The binder covers a helix on a DUF424 family protein from a Candidatus Woesearchaeota archaeon, together with the strands and loops beside it. This surface mixes charged side chains with hydrophobic patches and exposed backbone.

Target sequence: MNIKIHKTKFSTTVALCDSNLIGKILKDKNPEIKLSERFYKGEDLSEEKVIAILKGANSTNIVGEKSIRIALKAGVIDKENIRKIKGVPFAISIAL

Starting antibody Fv: VH: QVQLVQSGAEVKKPGSSVKVSCKASGGNFELSIIIWVRQAPGQGLEWMGRIVPLYVIINYAQKFQGRVTITADKSTTTAYMELSSLRSEDTAVYYCARQGYDTPSFGFDDWGQGTLVTVSS VL: DIQMTQSPSTLSASVGDRVTITCRASQSNYNNLAWYQQKPGKAPKLLIYKVSNLESGVPSRFSGSGSGTEFTLTISSLQPDDFATYYCQQHFGGRTTFGQGTKLEIK

The predicted pose of the binder on its target:
Amino acid sequence: MNIKIHKTKFSTTVALCDSNLIGKILKDKNPEIKLSERFYKGEDLSEEKVIAILKGANSTNIVGEKSIRIALKAGVIDKENIRKIKGVPFAISIAL
Amino acid sequence: QVQLVQSGAEVKKPGSSVKVSCKASGGNFELSIIIWVRQAPGQGLEWMGRIVPLYVIINYAQKFQGRVTITADKSTTTAYMELSSLRSEDTAVYYCARQGYDTPSFGFDDWGQGTLVTVSS
Amino acid sequence: DIQMTQSPSTLSASVGDRVTITCRASQSNYNNLAWYQQKPGKAPKLLIYKVSNLESGVPSRFSGSGSGTEFTLTISSLQPDDFATYYCQQHFGGRTTFGQGTKLEIK
Repeated sequence: MNIKIHKTKFSTTVALCDSNLIGKILKDKNPEIKLSERFYKGEDLSEEKVIAILKGANSTNIVGEKSIRIALKAGVIDKENIRKIKGVPFAISIAL
Repeated sequence: QVQLVQSGAEVKKPGSSVKVSCKASGGNFELSIIIWVRQAPGQGLEWMGRIVPLYVIINYAQKFQGRVTITADKSTTTAYMELSSLRSEDTAVYYCARQGYDTPSFGFDDWGQGTLVTVSS
Repeated sequence: DIQMTQSPSTLSASVGDRVTITCRASQSNYNNLAWYQQKPGKAPKLLIYKVSNLESGVPSRFSGSGSGTEFTLTISSLQPDDFATYYCQQHFGGRTTFGQGTKLEIK
């Protein structure tokens, strides 16, 4: 799976996406999610490194079955925060 | 098991800076999550910031933004916290604390012994 | 940052009492809530993580519960070793906040 770290001076956003989903557009009735390479394509890292990175993030954008499973294991999301679009689970957490 | 050993007590003048070290032994330092917490005399715990040494991912408490710098040296497995522009209100015991990546929470089970920093004229 | 408010600030109790300490967050989190015990001159000790999980070696008389914005630490039968200060701690978005503490004193 792919992890991309988006750093600014004051915050870190982590995009975690199942590799097979990158480049796809997930459409439903109203919302659509574009899984662009610019935002989601990063490095293919070990699960332990992904977990450590997630635990440091201010905001997370997590898409796909495998990515969601790992984010739950890291404790950065709960089951109540998982949504689906076209059967694909996702969770977006934005720190204010 | 993981042990965290901090640098010794310091006496500082107002306006100066202090840099406290936290040497980790055991565990995987790079994959650790390390926080800094202070406690003024008779007061509660106050989170200052966090570092994940892997890719140097840092978060600061809003109160300390601009005055605190947290770093890590992977070769010596040592984390550092530097607080600048010291005031008498910065007199406190400064703690480092750690958890591994494999802890399924954000509770910290490994704590350093604390470093007393006294700010006086 | 999420604000954490503990109540009460001080609690007087006798050995054998059941005690409850409450921690309230200013906004909901992902139940990343821990409880710590601290004795004078010592570093905090982790008791409970992720709301209700006991840390290894912590006596079963300690328990945690809650969700959303309100969480409790319960000691079912107070022992002499339990007189200390207790802190809740939350995590959200890479940031950590401690409650102001609850001092548990012998009556």

Residues are numbered sequentially along each chain. Binder residues are marked VH or VL, and unmarked residues belong to the target. All structures and outcomes here are computed rather than measured, so real binding may differ. Each variant is made from the best design so far, called the parent.

## VH L54N

Could you tell me whether VH L54N tends to improve or spoil binding?

Result: It is predicted to spoil it. The leucine in CDR-H2 rests against K49 and I53, whereas asparagine finds no lasting contact. Neighbouring VH Y55 also loses its hydrogen bond to E43. A polar amide probably suits this greasy stretch of helix less well.

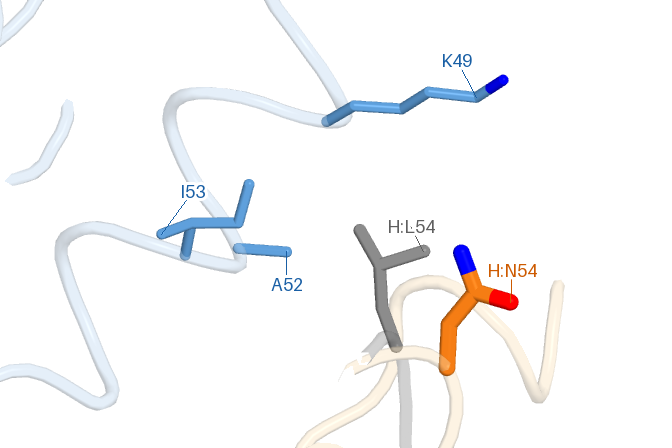
VH L54N near K49, A52 and I53, with the old side chain gray, the new one orange and target residues blue. These views use one predicted model apiece and draw its polar contacts as dashes; a bond that most other predictions lack is treated as absent in the text.

## VH Y101F

Could VH Y101F weaken the interaction?

Result: Yes, it is expected to weaken it greatly. This CDR-H3 tyrosine hydrogen-bonds to E48 and lies against E48, I51 and A52. With phenylalanine, the binder cannot be placed reliably. Only the hydroxyl is removed, which suggests that a ring here needs a polar tip beside the glutamate.

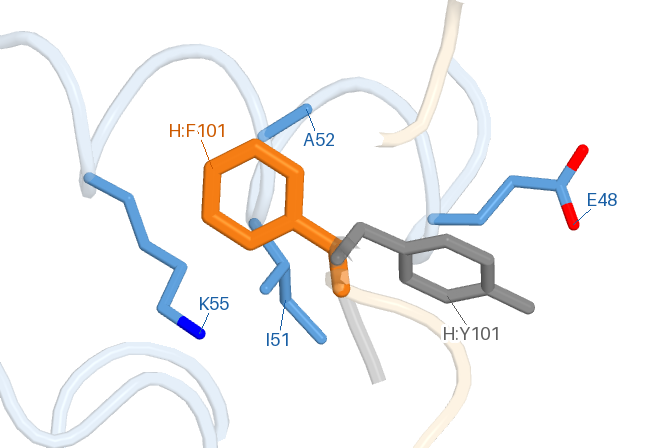
VH Y101F laid onto the parent's pose, near E48, I51, A52 and K55.

## VH F106Y

How does VH F106Y affect the favourability of binding?

Result: Predicted favourability goes down. Phenylalanine in CDR-H3 touches K55 and V76. Tyrosine keeps only K55, and the backbone of VH S105 loses its hydrogen bond to that lysine. The added hydroxyl may sit poorly beside the valine and shift the loop.

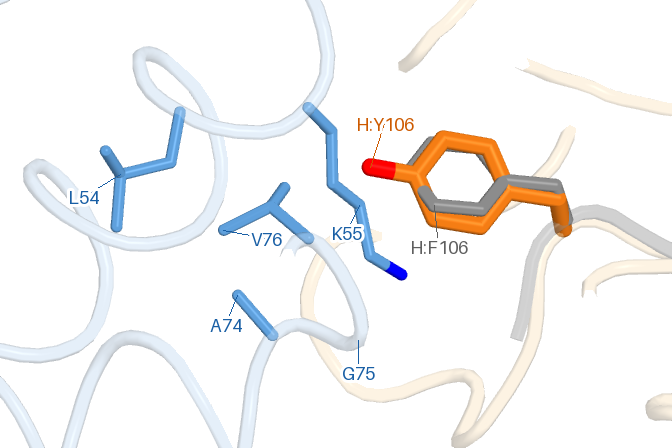
VH F106Y near K55, G75 and V76.

## VH Q99W + VH S105W + VL R95L

How does VH Q99W + VH S105W + VL R95L compare with the parent?

Result: It is predicted to fall far short. In the parent, VH Q99 and the backbone of VH S105 hydrogen-bond to K55, while VL R95 grazes N58. The variant yields no dependable complex. The tryptophans may crowd CDR-H3 around the lysine, but no single change can be blamed.

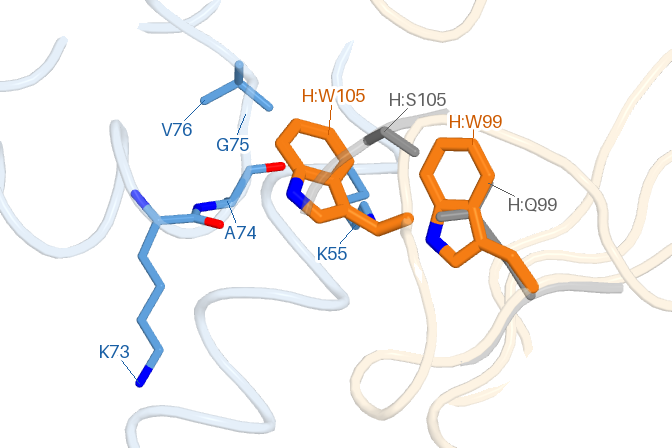
VH Q99W + VH S105W laid onto the parent's pose, near K55, A74 and G75.

## VH Y101S + VH S105Q + VH F106Q

If we make VH Y101S + VH S105Q + VH F106Q, do we lose affinity?

Result: No, predicted affinity is about the same, and the parent stays. Within CDR-H3, serine only brushes the helix that tyrosine covered, and VH Q106 lets go of K55 and V76. VH Q105 gives up a backbone bond to K55 and meets G75. New contacts elsewhere, including VH P104 with K73 and VL F92 with V76, may compensate. The hydrogen bond to E48 thus seems dispensable in this combination.

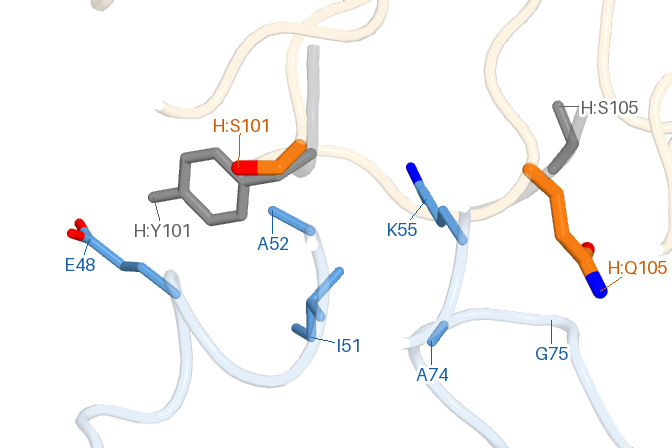
VH Y101S + VH S105Q near E48, A52, K55 and G75.

## VL N31D

How does VL N31D change binding?

Result: It erodes predicted binding. The CDR-L1 asparagine lightly touches D78, and aspartate makes no steady contact. So little contact is lost that repulsion between the negative charges is a plausible cause.

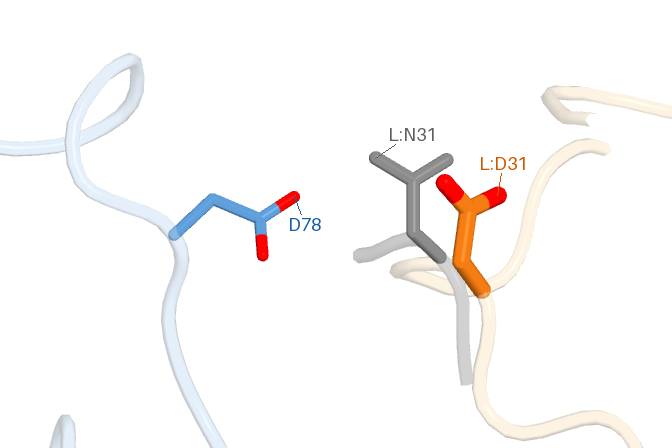
VL N31D near D78.

## VL G93F

Does VL G93F tend to improve or spoil binding?

Result: It is expected to spoil it. The CDR-L3 glycine makes a backbone hydrogen bond to N58. Phenylalanine loses that bond while spreading over N58, S93, I94 and A95. Nonpolar bulk alone apparently does not pay its way at this partly polar site.

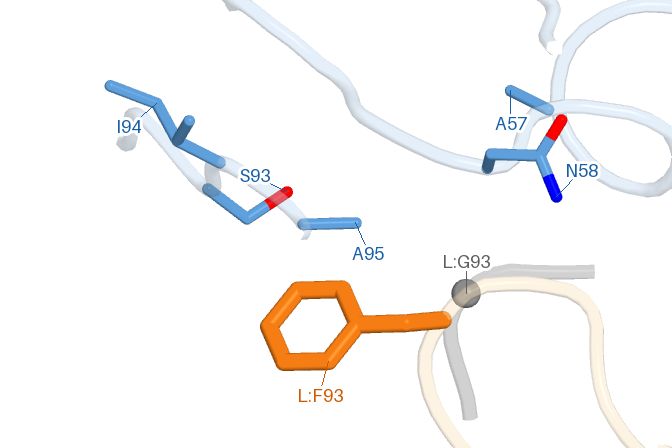
VL G93F near N58, S93, I94 and A95.

## VH R50S + VH L54E + VH I57T

Could VH R50S + VH L54E + VH I57T weaken the interaction?

Result: Yes, the modelled interaction is weaker. In CDR-H2, serine loses arginine's hydrogen bond to the K55 backbone, and glutamate abandons K49 and I53. Threonine keeps G56 but no longer reaches T12 or I53, and VH Y55 loses contact with I5 and E43. The loop seems to loosen broadly, though each change's share is unknown.

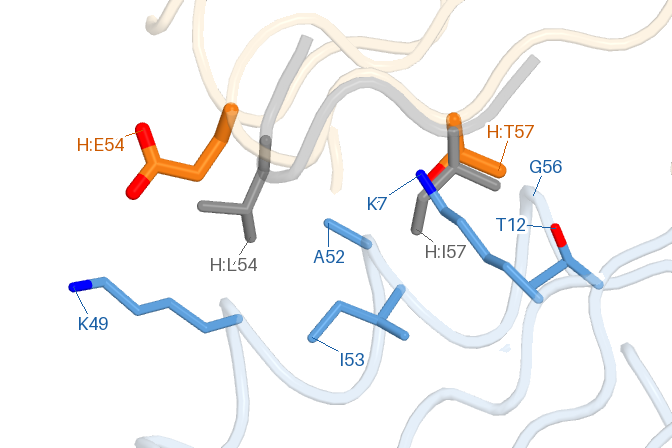
VH L54E + VH I57T near T12, K49, I53 and G56.

## VH L31Y + VL Y30M + VL N31K

What happens to the favourability of binding with VH L31Y + VL Y30M + VL N31K?

Result: It is computed to go down. The new CDR-H1 tyrosine keeps E48 and K49 but loses A52. In CDR-L1, methionine gives up tyrosine's hydrogen bond to S93 and its packing against V76, I77, D78 and N81. Lysine gains contact with D78 and a salt bridge to E80, apparently too little to offset the combined losses.

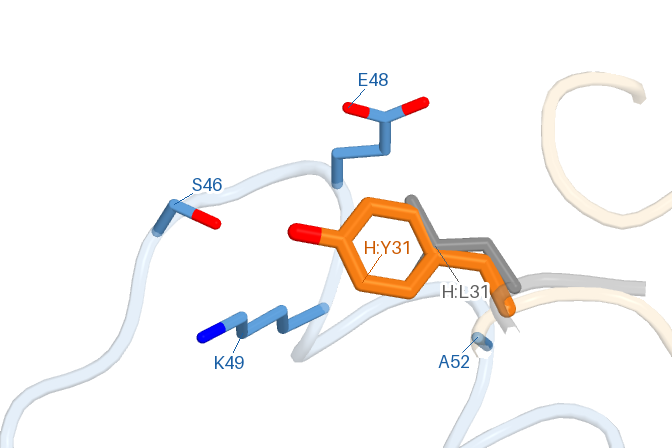
VH L31Y near E48, K49 and A52.

## VL G94N

How does VL G94N measure up against the parent?

Result: It is expected to perform far worse. This CDR-L3 glycine forms a backbone-to-backbone hydrogen bond with A57. With asparagine, no trustworthy binding arrangement emerges. The close approach may require glycine's small size or the unusual backbone angles it allows.

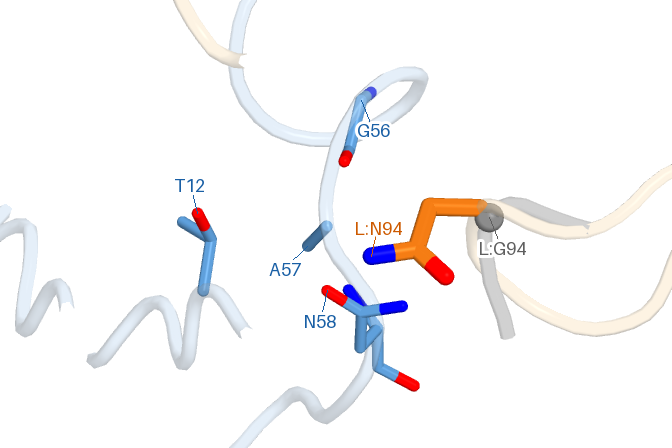
VL G94N laid onto the parent's pose, near G56, A57 and N58.

## VL G93H

If we make VL G93H, do we lose affinity?

Result: No, predicted affinity rises, and this variant becomes the parent. Histidine retains glycine's backbone hydrogen bond to N58, adds a bond to the N58 backbone, and settles against S93, I94 and A95. It covers much the same surface as phenylalanine, so the ability of its ring to hydrogen-bond probably makes the difference.

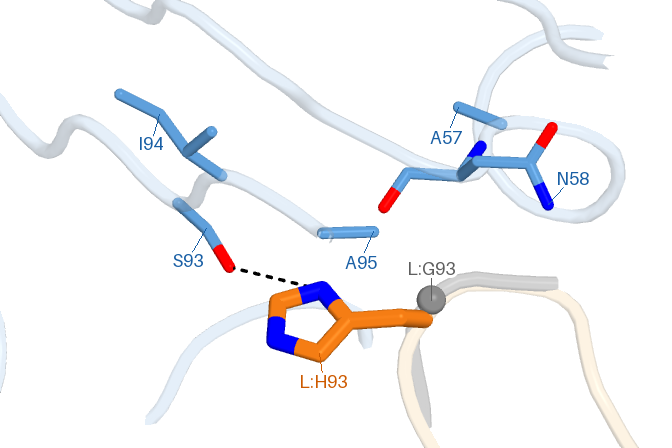
VL G93H near N58, S93, I94 and A95.

## VH G100F

Briefly, what does VH G100F do to binding?

Result: It boosts predicted binding and is carried forward. Both glycine and phenylalanine merely skim K55 from CDR-H3. The backbone of adjacent VH Y101 gains a hydrogen bond to K55, while VH L31 loses A52 and VH R50 loses its contacts with G56. Direct contact does not explain the gain, but replacing a flexible glycine may steady the loop.

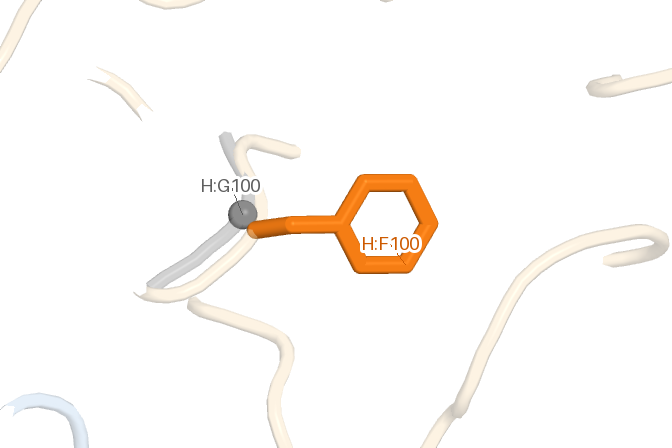
A close-up of VH G100F, with no target residue near enough to draw.

## VH I57L + VH S105A + VL R95M

Would you say that VH I57L + VH S105A + VL R95M improves or spoils binding?

Result: It is predicted to improve it, and all three changes join the parent. Leucine keeps I53 and G56 but drops T12, alanine preserves the backbone bond to K55, and neither residue at VL position 95 steadily touches the target. VH R50 regains packing against G56, while VH N59 loses its bond to that residue and VL Y30 leaves V76. These contacts neither explain the gain nor single out a change.

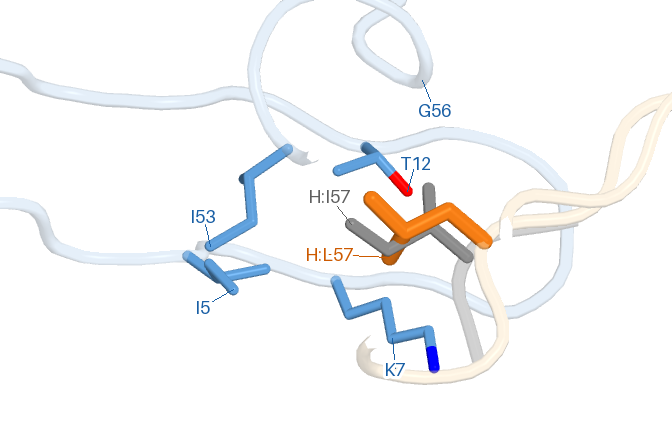
VH I57L near T12, I53 and G56.

## VH Y101F in the current parent

Could VH Y101F weaken the interaction now that VH F100 sits beside it?

Result: Yes, a large loss is again predicted. The tyrosine bonds to E48, covers I51 and A52, and now also holds K55 through its backbone. Phenylalanine leaves the binder's placement uncertain. The hydroxyl on this ring appears to matter in both backgrounds.

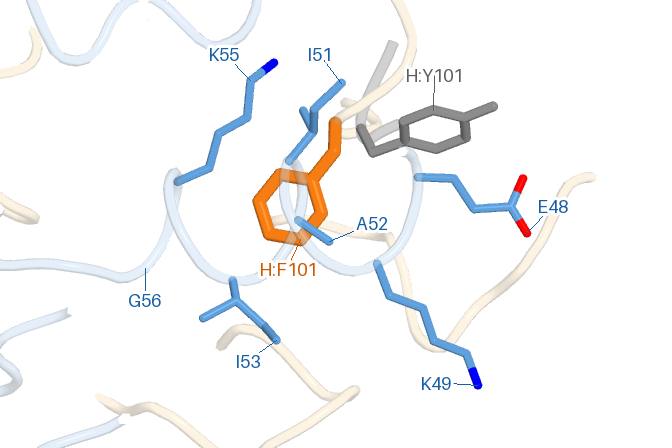
VH Y101F laid onto the parent's pose, near E48, I51, A52 and K55.

## VH L31P + VH L57P + VL K50P

How is the favourability of binding affected by VH L31P + VH L57P + VL K50P?

Result: It drops steeply in the prediction. In the parent, VH L31 lies against E48 and K49, VH L57 meets I53 and G56, and VL K50 in CDR-L2 forms a salt bridge with D78. The variant has no reliable docked structure. Proline restricts the backbone, so distorted loops may compound the loss of these side chains.

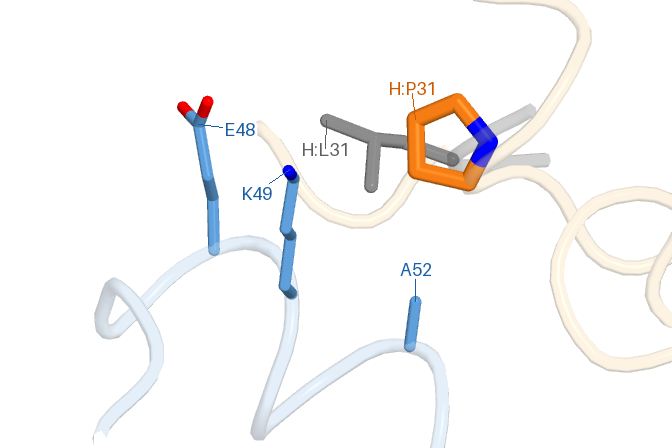
VH L31P laid onto the parent's pose, near E48, K49 and A52.

## VH L57Y

How does VH L57Y fare against the parent?

Result: It is predicted to underperform by a wide margin. Leucine fits against I53 and G56 at the end of the helix, whereas tyrosine gives no convincing complex. Its long, rigid ring is probably too large for a space that accepts leucine or isoleucine.

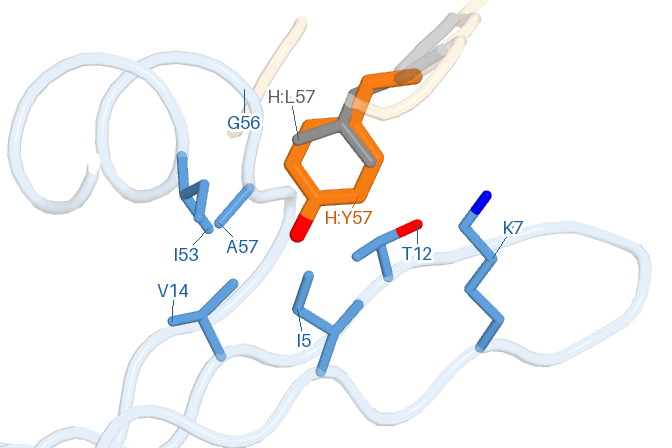
VH L57Y near T12, I53 and G56.

## VL H93F

Do we lose affinity with VL H93F?

Result: Yes, predicted affinity falls. Phenylalanine still covers S93, I94 and A95 and this time keeps the backbone bond to N58, but it cannot supply histidine's side-chain hydrogen bond. VH F106 also loses G75, and VL Y30 loses its bond to S93. This supports the inference that the site prefers a polar ring.

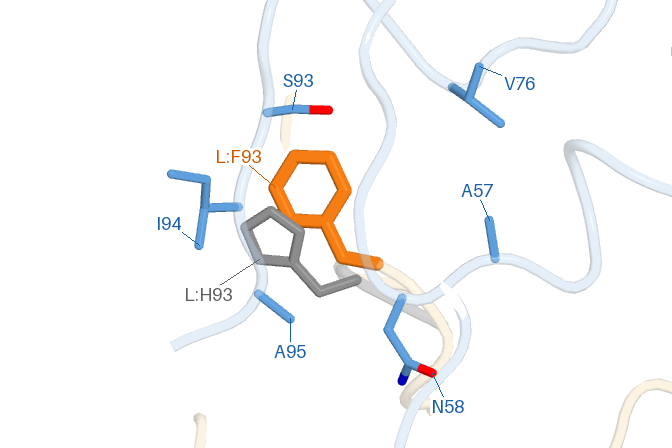
VL H93F near N58, S93, I94 and A95.

## Which design comes out best?

The best design carries VH I57L + VH G100F + VH S105A + VL G93H + VL R95M. It is predicted to bind far better than the start, with a confidently modelled interface.

Final sequence: VH: QVQLVQSGAEVKKPGSSVKVSCKASGGNFELSIIIWVRQAPGQGLEWMGRIVPLYVLINYAQKFQGRVTITADKSTTTAYMELSSLRSEDTAVYYCARQFYDTPAFGFDDWGQGTLVTVSS VL: DIQMTQSPSTLSASVGDRVTITCRASQSNYNNLAWYQQKPGKAPKLLIYKVSNLESGVPSRFSGSGSGTEFTLTISSLQPDDFATYYCQQHFHGMTTFGQGTKLEIK

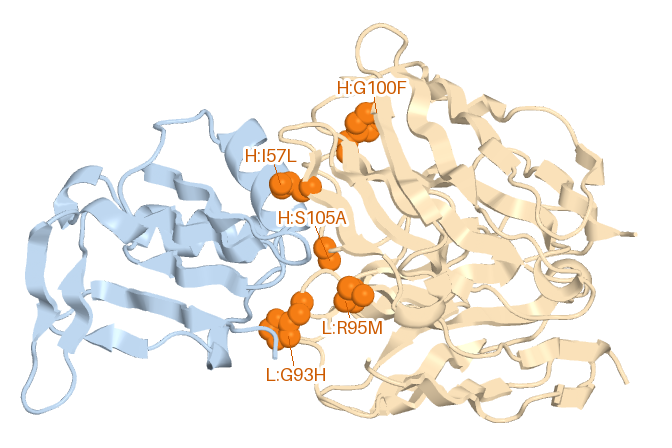
The final complex, with the target pale blue, the binder pale orange and side chains that differ from the start as orange spheres.

## What does this target want from a binder?

The predictions favour a CDR-H3 that surrounds K55 with hydrogen bonds, from VH Q99 and the backbones of VH Y101, VH T103 and VH A105. Tyrosine is preferred to phenylalanine at VH position 101, beside E48, and the reverse holds at VH position 106, beside V76. VH F100 seems to help indirectly. Along the helix, medium-sized aliphatic side chains at VH positions 54 and 57 suit the patch around I53.

On the VL side, the predictions favour a hydrogen-bonding ring at VL H93 for N58, and VL G94 for a close backbone approach to A57. The best design also retains VL Y30 and VL K50 against D78, though neither is tested alone.

The predictions argue against polar replacements for VH L54, tyrosine at VH position 57 and negative charge beside D78. They also disfavour the combinations that put tryptophans around K55 or prolines across the contact loops.